# Reading the binding surface of an archaeal DUF4186 protein

An arginine, long and positively charged, sits one helical turn from a phenylalanine on the DUF4186 domain-containing protein of *Methanococcus maripaludis*. Together with a nearby loop and a tyrosine-bearing helix, this pair formed the site for a series of variants of a helical, 85-residue minibinder.

Target sequence: MDISDYKKYKEIYKKLMKSEFRAKFQLNNQDKEYIKNKGINKIQNHAFEFLNTRIKPGFIKNDGKQTPMKGHPVFIAQHATATCCRGCIQKWHKFPKNKELTDEEVEYLVGLVMFWINIQMMD

Starting binder sequence: MSYKEVLYAAVEELRRAKREGASREELRALVDQILMMQYALSEGRDPSIERRLSPEERAELDAAMYEVSSRLLEEGYERIVAELE

Co-folded model of the target and the binder:
């Protein structure tokens, strides 16, 4: 993770943590064991795969109901970082809905998801 | 049929559709159904589901949701969607 990206993620993380809804999300023991068993680099690849296929498209039929609350640590991270749906992404990260995300925007969101996960794993 | 079995059946339907050459749009719709299912089955999202589950049944369902997510990723869920360019 580049130093300049770290500073950006830290700033948005502070803002997200002021939201009671976003601040309540935590990885449980099942999530943490999954990450330990797969390895953090594999989890980053999973985050990319979920965002690149499930979030990137310009039209999503069930926006707001497509990211589960359980079943993968990335899902939890997406809710905590407001990367769970295009409406949340537009509100918090200013990437317009109804327009396909660029590859750069996807990489940014994946980086933010992984930033949050790494903080959770340090606890 | 239990909630766990319904979830697994949806994954098998996706696998079958891919083998049979379903369109990108059809495969995406099946994936969306699985996501909606996982969302609805998440703890606290549908009170009628929560009333029907013992703690043991909830734990089994949560484990199944991890397995389904792992299968979709390892079997190239993104590749299924991306194959249509």
């Amino acid at each position: 993770m580049d130093i300049s990206d770290y500073k950006k993620y830290k700033e948005i993380y502070k803002k997200l943590m002021k939201s009671e809804f976003r601040a309540k999300f935590q990885l449980n023991n099942q999530d943490k064991e999954y990450i330990k068993n797969k390895g953090i680099n594999k989890i980053q690849n999973h985050a990319f795969e979920f965002l690149n296929t499930r979030i990137k498209p310009g039209f999503i039929k069930n926006d707001g109901k497509q990211t589960p609350m359980k079943g993968h640590p990335v899902f939890i991270a997406q809710h905590a970082t407001a990367t769970c749906c295009r409406g949340c992404i537009q509100k918090w990260h200013k990437f317009p809905k109804n327009k396909e995300l660029t590859d750069e925007e996807v990489e940014y969101l994946v980086g933010l998801v992984m930033f949050w996960i790494n903080i959770q794993m340090m606890d | 049929m239990s909630y766990k079995e319904v979830l697994y059946a949806a994954v098998e339907e996706l696998r079958r559709a891919k083998r049979e050459g379903a369109s990108r749009e059809e495969l995406r719709a099946l994936v969306d159904q699985i996501l909606m299912m996982q969302y609805a089955l998440s703890e606290g999202r549908d009170p009628s589901i929560e009333r029907r589950l013992s703690p043991e049944e909830r734990a089994e369902l949560d484990a199944a949701m991890y397995e389904v997510s792992s299968r979709l990723l390892e079997e190239g869920y993104e590749r299924i969607v991306a194959e249509l360019e």

Every structure and outcome here came from a computer prediction, with nothing measured at the bench. All mutations were in the binder, and each variant was built on the running best and compared with it.

## Around the target's Arg54

The first variant was Leu35→His/Tyr39→Trp/Arg79→Lys. On binder helix 2, Leu35 had rested against the target's Arg54, and Tyr39 against its Lys65 and Pro68. Arg79, on helix 5, had no regular partner.

Computed binding went up sharply, making this the running best. His35 hydrogen-bonded to target Arg54, as did binder Gln38. Trp39 kept only the Lys65 contact, and Lys79 reached target Glu49. The new hydrogen bonds may have helped, although no single mutation could take the credit.

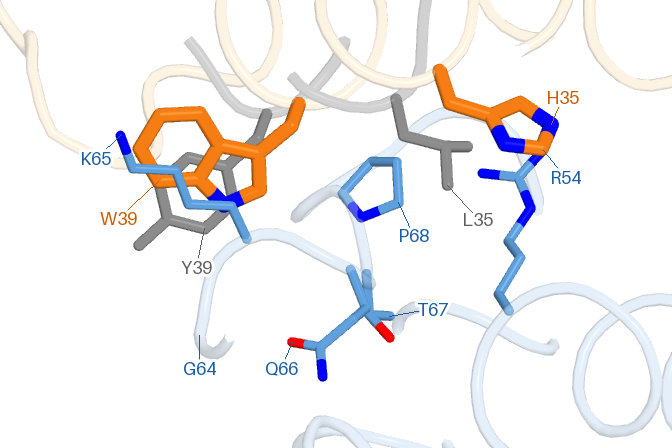
Tyr39→Trp and Leu35→His near target Arg54, Lys65 and Pro68, with old side chains in gray, new ones in orange and target residues in blue. Dashes in these pictures mark polar contacts in a single prediction; some don't hold up in repeat predictions, and the text doesn't count them.

Next came Leu72→Glu/Leu73→Tyr/Val81→Leu. On binder helix 4, Leu72 had grazed the target's Arg54, while Leu73 nestled among its His46, Glu49 and Phe50. Val81, on helix 5, had touched target Thr53. Computed binding went down steeply, and the binder could not be placed with confidence. A tyrosine may have been too bulky for the space Leu73 filled.

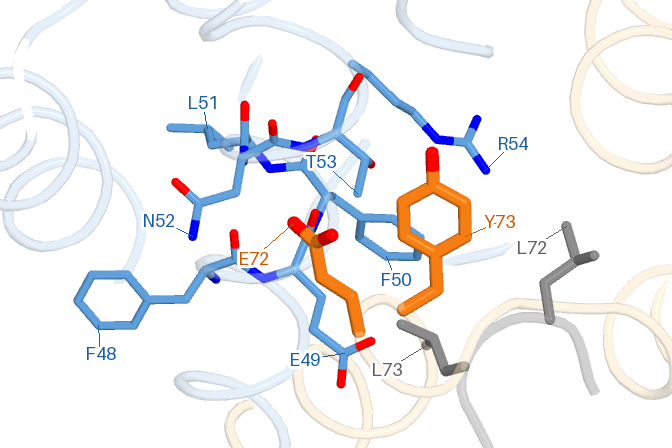
Leu73→Tyr and Leu72→Glu, overlaid on the earlier pose beside target Glu49, Phe50 and Arg54.

His35→Glu/Leu41→Lys/Glu78→Asp changed the histidine bonded to target Arg54 and a helix 2 leucine that brushed target Lys70. Glu78, on helix 5, had formed a salt bridge with the target's Arg54, hydrogen-bonded to its Thr53 and touched its Phe50. The result was a large fall in computed binding, with no reliable pose. Aspartate is one carbon shorter than glutamate and perhaps could not reach the same partners.

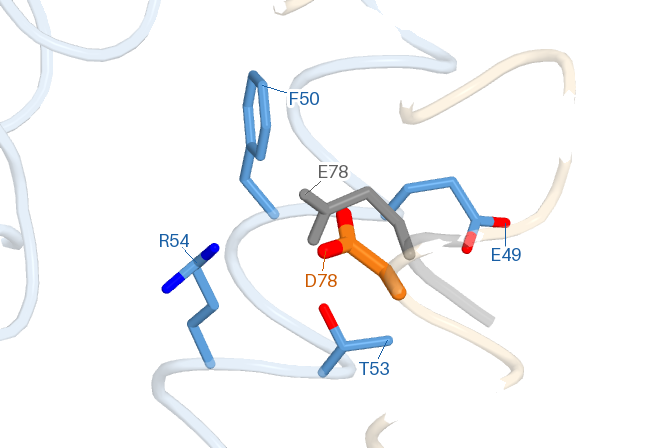
Glu78→Asp with target Glu49, Phe50, Thr53 and Arg54.

Leu41→Glu/Glu78→Asp left His35 alone, putting an acid near target Lys70 and again shortening the partner of target Arg54. Computed binding went far down, and the pose was uncertain. Losing histidine was therefore unnecessary for such a drop, but the shorter acid could not be separated from the cost of charging a hydrophobic position.

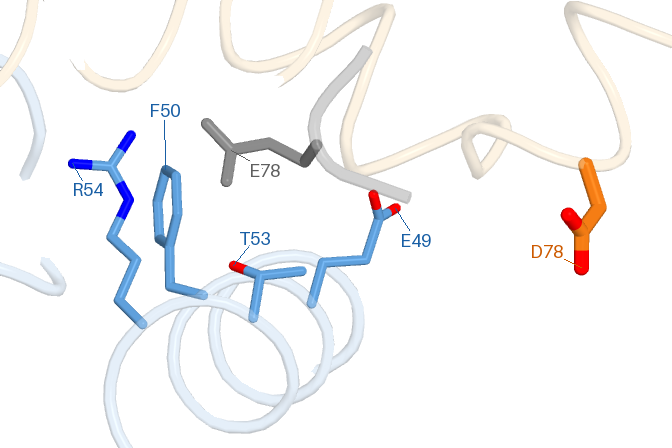
Glu78→Asp, superimposed on the earlier pose near target Phe50, Thr53 and Arg54.

## The target's loop and Tyr34

In His35→Leu/Ser42→Ala/Tyr66→Asp/Glu78→Asp, mutations facing target Arg54 accompanied others along the loop. Binder Ser42 had hydrogen-bonded to the backbone of target Met69. Tyr66, on helix 4, had bonded to the target's Asp31 and lain against its Gln30, Tyr34 and the stretch from Gly71 to Pro73.

Computed binding dropped heavily, leaving no dependable model of the complex. Alanine lacks serine's hydroxyl, and aspartate would replace a broad ring with a negative charge near target Asp31. Either could have contributed.

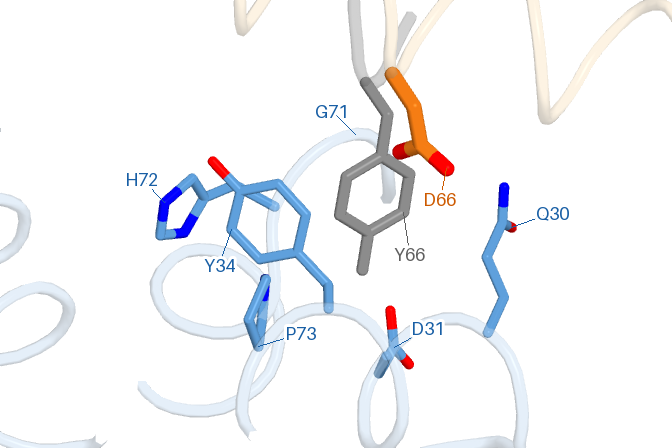
Tyr66→Asp, laid onto the earlier pose among target Gln30, Asp31, Tyr34 and His72.

Ser42→Arg/Arg45→Trp replaced the same serine, tucked against target Pro68, Met69 and Lys70, along with a binder loop residue that had no lasting contact. Computed binding went down a long way, and no clear pose emerged. A side chain so close to the target's backbone probably had little room to grow.

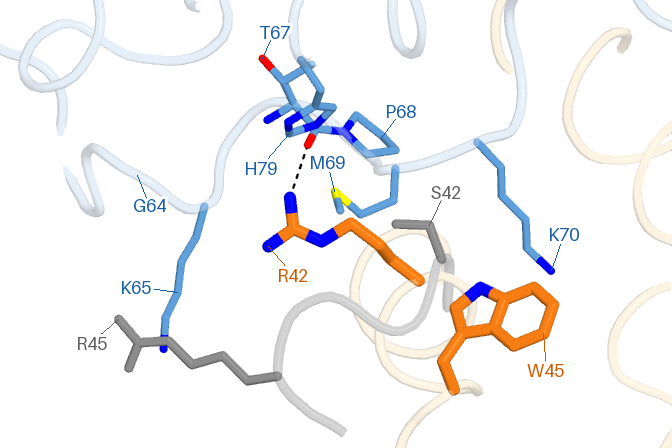
Ser42→Arg and Arg45→Trp beside target Pro68, Met69 and Lys70.

His35→Leu/Ser69→Val/Ser70→Tyr altered binder residues that had hydrogen-bonded to the target's Arg54, Gly71 backbone and Tyr34, respectively. Again computed binding fell sharply, with the binder's position unresolved. Valine's side chain cannot hydrogen-bond, and a tyrosine at position 70 may have crowded target Tyr34.

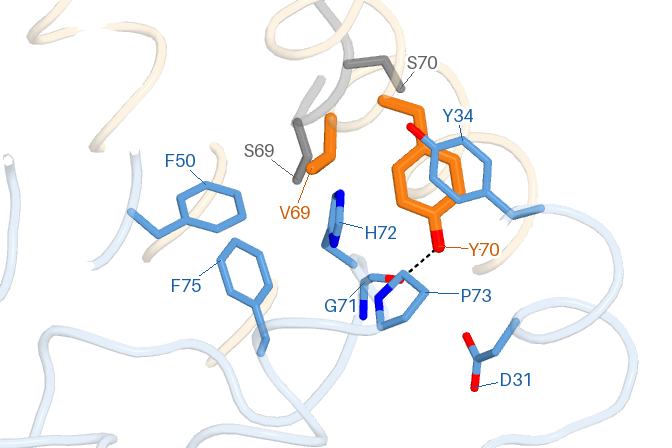
Ser70→Tyr and Ser69→Val near target Tyr34, Gly71 and His72.

## The target helix from His46 to Arg54

Leu73→Gln/Glu78→Asp changed the leucine lying against target His46, Glu49 and Phe50, and the glutamate paired with target Arg54. Computed binding went down greatly, and the predicted arrangement was unreliable. Polar glutamine may have been a poor neighbor for the phenylalanine ring. Every variant containing Asp78 had now fared badly, though none tested it alone.

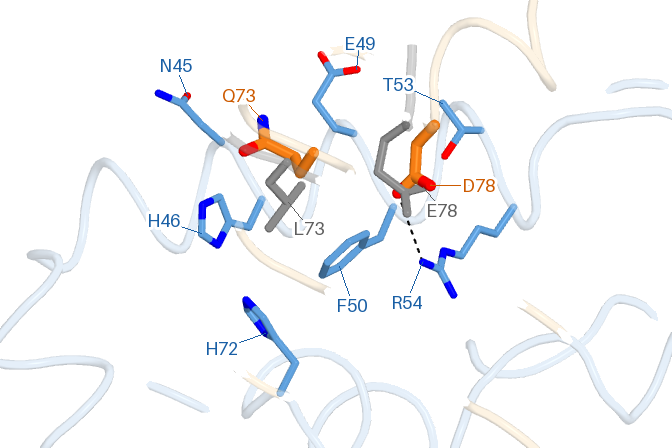
Leu73→Gln and Glu78→Asp along target His46, Glu49, Phe50 and Arg54.

Glu26→Tyr/His35→Leu combined a helix 2 position lacking any steady target contact with the histidine bonded to target Arg54. Computed binding went down by a wide margin.

Tyr26 found no partner either, while Leu35 touched the arginine without a hydrogen bond. Binder Glu78 lost its contacts with target Arg54 and Phe50, although Glu43 regained a salt bridge to target Lys70. In this background, histidine may have supported the polar network around the arginine, but an indirect effect of Tyr26 remained possible.

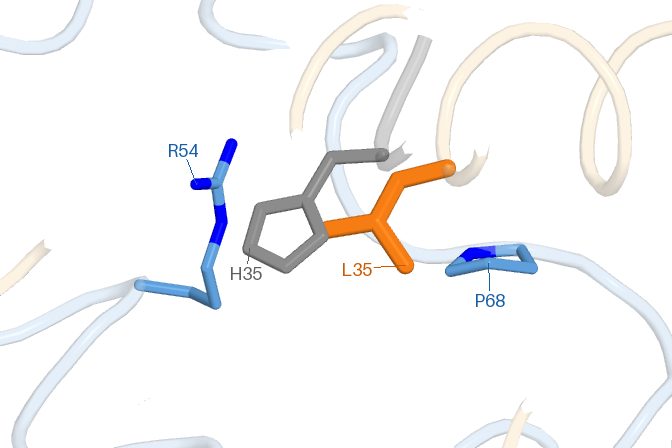
His35→Leu with target Arg54 and Pro68.

## Across the site, from Lys70 to Phe50

Asp62→Glu/Ala82→Glu lengthened a helix 4 acid that formed a salt bridge with target Lys70, and replaced an alanine near the binder's end that touched target Thr53. Computed binding went down, though less dramatically. Glu62 lost the bridge and lay against target Gln30, close to the negative Asp31, while Glu82 held no steady contact. Charge repulsion and the lost contacts were both plausible causes.

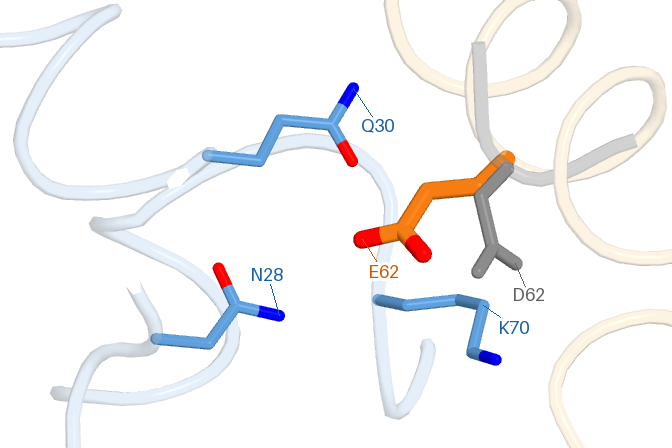
Asp62→Glu near target Asn28, Gln30 and Lys70.

His35→Leu/Trp39→Tyr/Glu74→Asp/Tyr77→Phe restored the starting residues at positions facing target Arg54 and Lys65. It also shortened Glu74, which had paired with target Lys38, and removed the hydroxyl from Tyr77, a helix 5 residue with no stable contact in the running best.

Computed binding went up, and all four mutations were carried forward. Phe77 settled against the target's Glu49, Phe50, Thr53 and Arg54, with a backbone hydrogen bond to Glu49. Leu35 touched target Phe50 as well as Arg54, and Tyr39 recovered target Pro68. Asp74 kept the salt bridge and added a hydrogen bond to target His46, while binder Asp32 paired with the arginine.

Leu35 and Phe77 may have formed a shared hydrophobic patch over target Phe50. That would explain why giving up histidine was tolerated here, although the mutations were not tested separately.

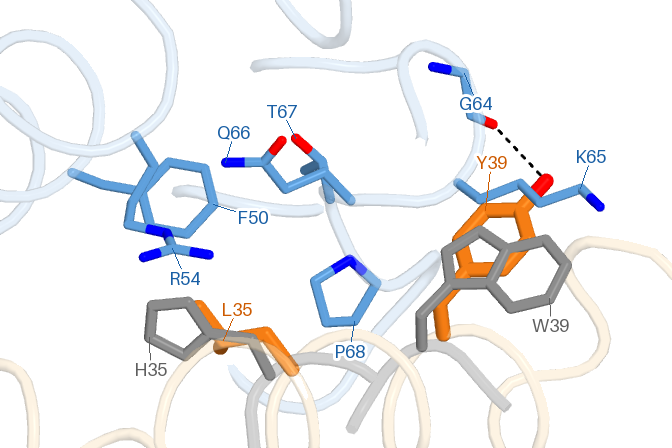
Trp39→Tyr and His35→Leu beside target Phe50, Arg54, Lys65 and Pro68.

Ser42→Leu/Phe77→Tyr put the hydroxyl back on the ring facing target Phe50 and replaced the serine bonded to the target's Met69 backbone. Computed binding plunged, and no trustworthy pose remained. Leucine could not keep that hydrogen bond, and the tyrosine hydroxyl may have been awkward to bury. Since earlier designs had docked with Tyr77, position 42 seemed the likelier cause of the lost pose.

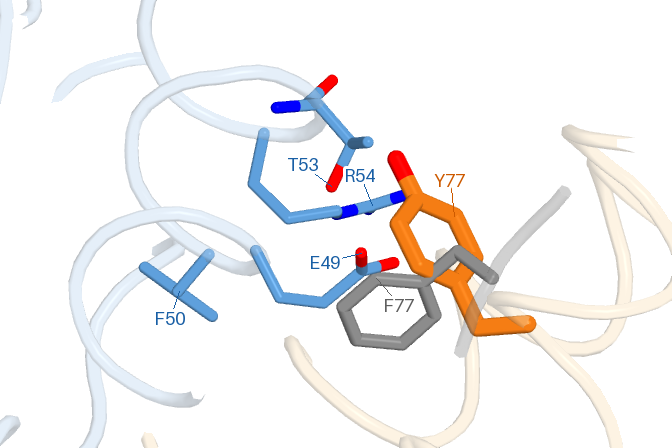
Phe77→Tyr, overlaid on the earlier pose against target Glu49, Phe50, Thr53 and Arg54.

## Beside the target's Gln30 and Asp31

Asp62→Tyr/Lys79→Arg exchanged the acid paired with target Lys70 for an aromatic ring and restored the starting residue at position 79, which had no consistent partner. Computed binding went up, and this variant became the running best.

Tyr62 lay across the target's Gln30, Lys70 and Gly71 and hydrogen-bonded to its Asp31. Arg79 stayed out of regular contact, so the tyrosine probably drove the gain. Where glutamate had brought a like charge toward target Asp31, tyrosine offered a hydrogen-bond donor and more packing surface.

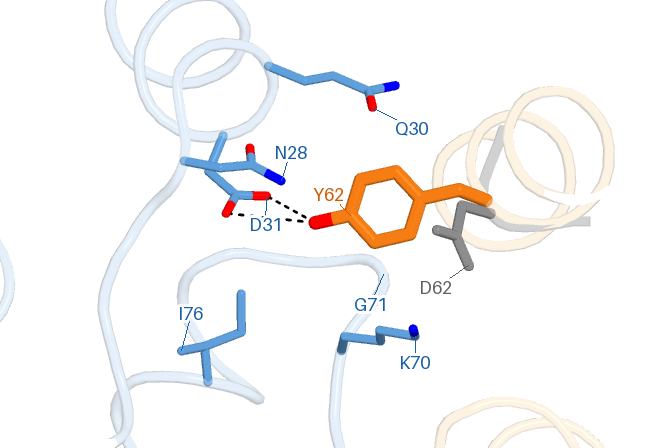
Asp62→Tyr among target Gln30, Asp31, Lys70 and Gly71.

Ser42→Asn/Glu43→Asp/Tyr66→Arg/Ser70→Ala followed. Binder Ser42 and Glu43 had touched target Met69, Tyr66 had spanned the target's Asp31, Tyr34 and loop, and Ser70 had hydrogen-bonded to that same Tyr34. Computed binding went down severely, without a credible pose. Arginine could in principle pair with an aspartate, but it probably could not reproduce the ring's fit, and the other mutations may have added to the loss.

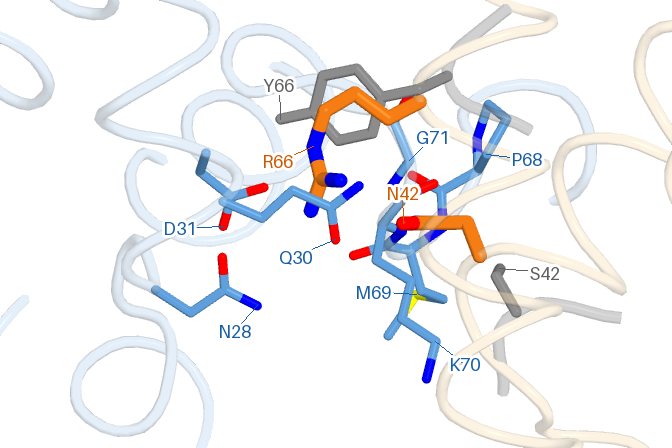
Tyr66→Arg and Ser42→Asn, placed on the earlier pose near target Asp31, Pro68 and Met69.

Tyr62→Gln/Met65→Ile/Tyr66→Val/Leu73→Ile lay entirely on binder helix 4. Both tyrosines had bonded to target Asp31, Met65 had touched target Gly71, and Leu73 had sat against the target's His46, Glu49, Phe50 and His72. A steep decline in computed binding followed, and the docking became uncertain. Removing the rings likely cost packing, and valine and isoleucine, which branch close to the backbone, may have suited the helix less well.

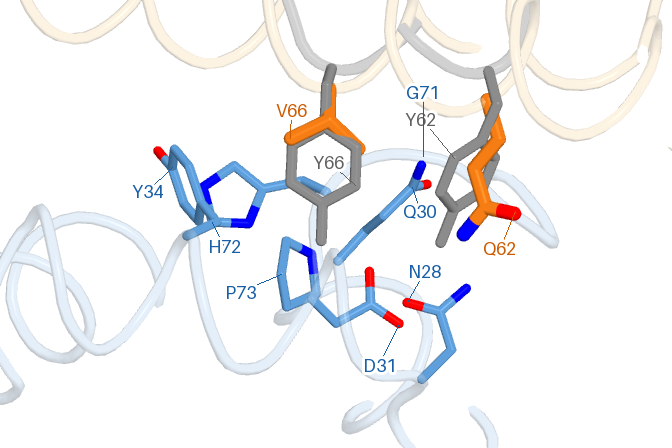
Tyr66→Val and Tyr62→Gln with target Gln30, Asp31, Tyr34 and Gly71.

## Binder helix 2 and the target's loop

Asp32→Trp/Met36→Phe placed aromatic rings on helix 2, where Asp32 had formed a salt bridge with target Arg54 and Met36 had leaned on target Asn62. Computed binding went far down, and the complex could not be modelled confidently. Loss of the charge pair, crowding by the rings, or both may have been responsible.

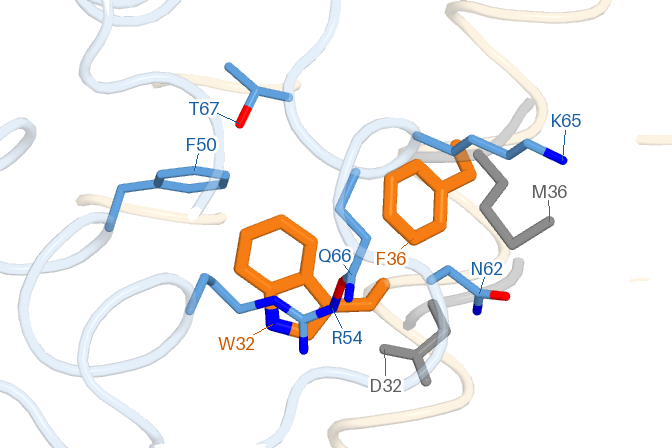
Asp32→Trp and Met36→Phe, superimposed on the earlier pose by target Phe50, Arg54 and Asn62.

Ser42→Glu/Glu43→Ile/Tyr62→Glu/Gly76→Lys changed residues touching target Met69, the tyrosine bonded to target Asp31, and a loop glycine that only skimmed target Glu49. Computed binding went down sharply, with no pose firm enough to interpret. The result was consistent with earlier losses on replacing Ser42 or putting glutamate at position 62, but isolated neither.

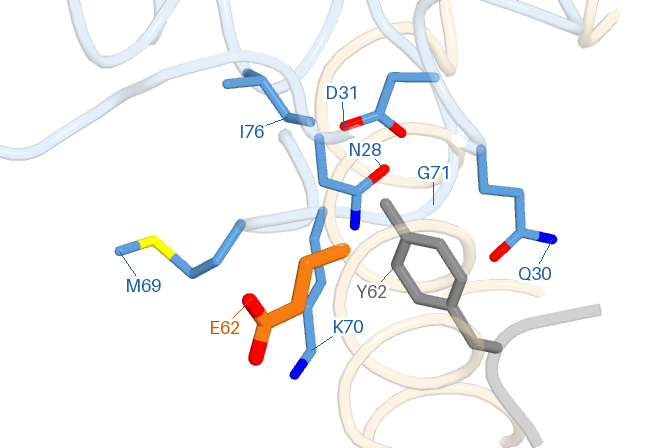
Tyr62→Glu, laid onto the earlier pose near target Gln30, Asp31 and Lys70.

## The whole interface

The best design overall was the Asp62→Tyr/Lys79→Arg variant, with computed binding far above that of the start.

Its sequence: MSYKEVLYAAVEELRRAKREGASREELRALVDQILMMQYALSEGRDPSIERRLSPEERAELYAAMYEVSSRLLDEGFERIVAELE

Because the first variant's mutations had all reverted, it differed from the starting binder only by Asp62→Tyr/Glu74→Asp/Tyr77→Phe.

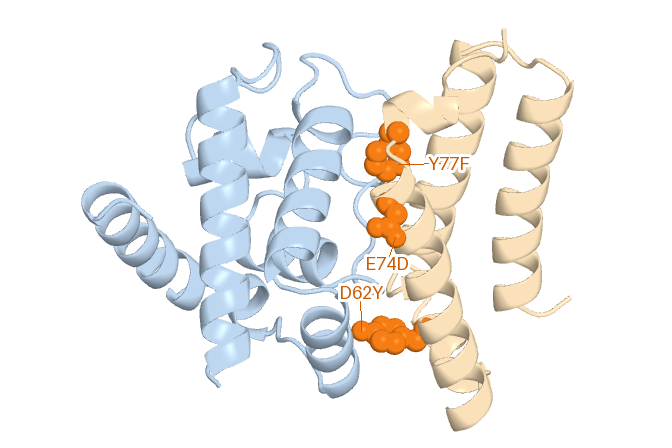
The final complex, with the target in pale blue, the binder in pale orange and side chains that differ from the start as orange spheres.

The predictions favored a binder with tyrosines at 62 and 66, each lying against the target's loop and hydrogen-bonding to its Asp31. Around target Phe50, they favored hydrophobic side chains: Leu35, Leu73 and Phe77. Small hydroxyl-bearing residues suited the close approaches, with Ser42 at the target's Met69 backbone and Ser70 at its Tyr34. Acids completed the final model, where Asp32 paired with target Arg54, and Asp74 engaged target His46 and Lys42, the latter in place of Lys38.

The predictions disfavored variants that replaced binder Ser42, Tyr66 or Leu73, charged position 41 while shortening Glu78, put glutamate at 62, or added large rings at 32 and 36. Those mutations all came in combinations, so each warning is an inference. The most consistent preference was for rings where the target offered surface to cover, and a small hydrogen-bonding side chain where the binder met the backbone of its loop.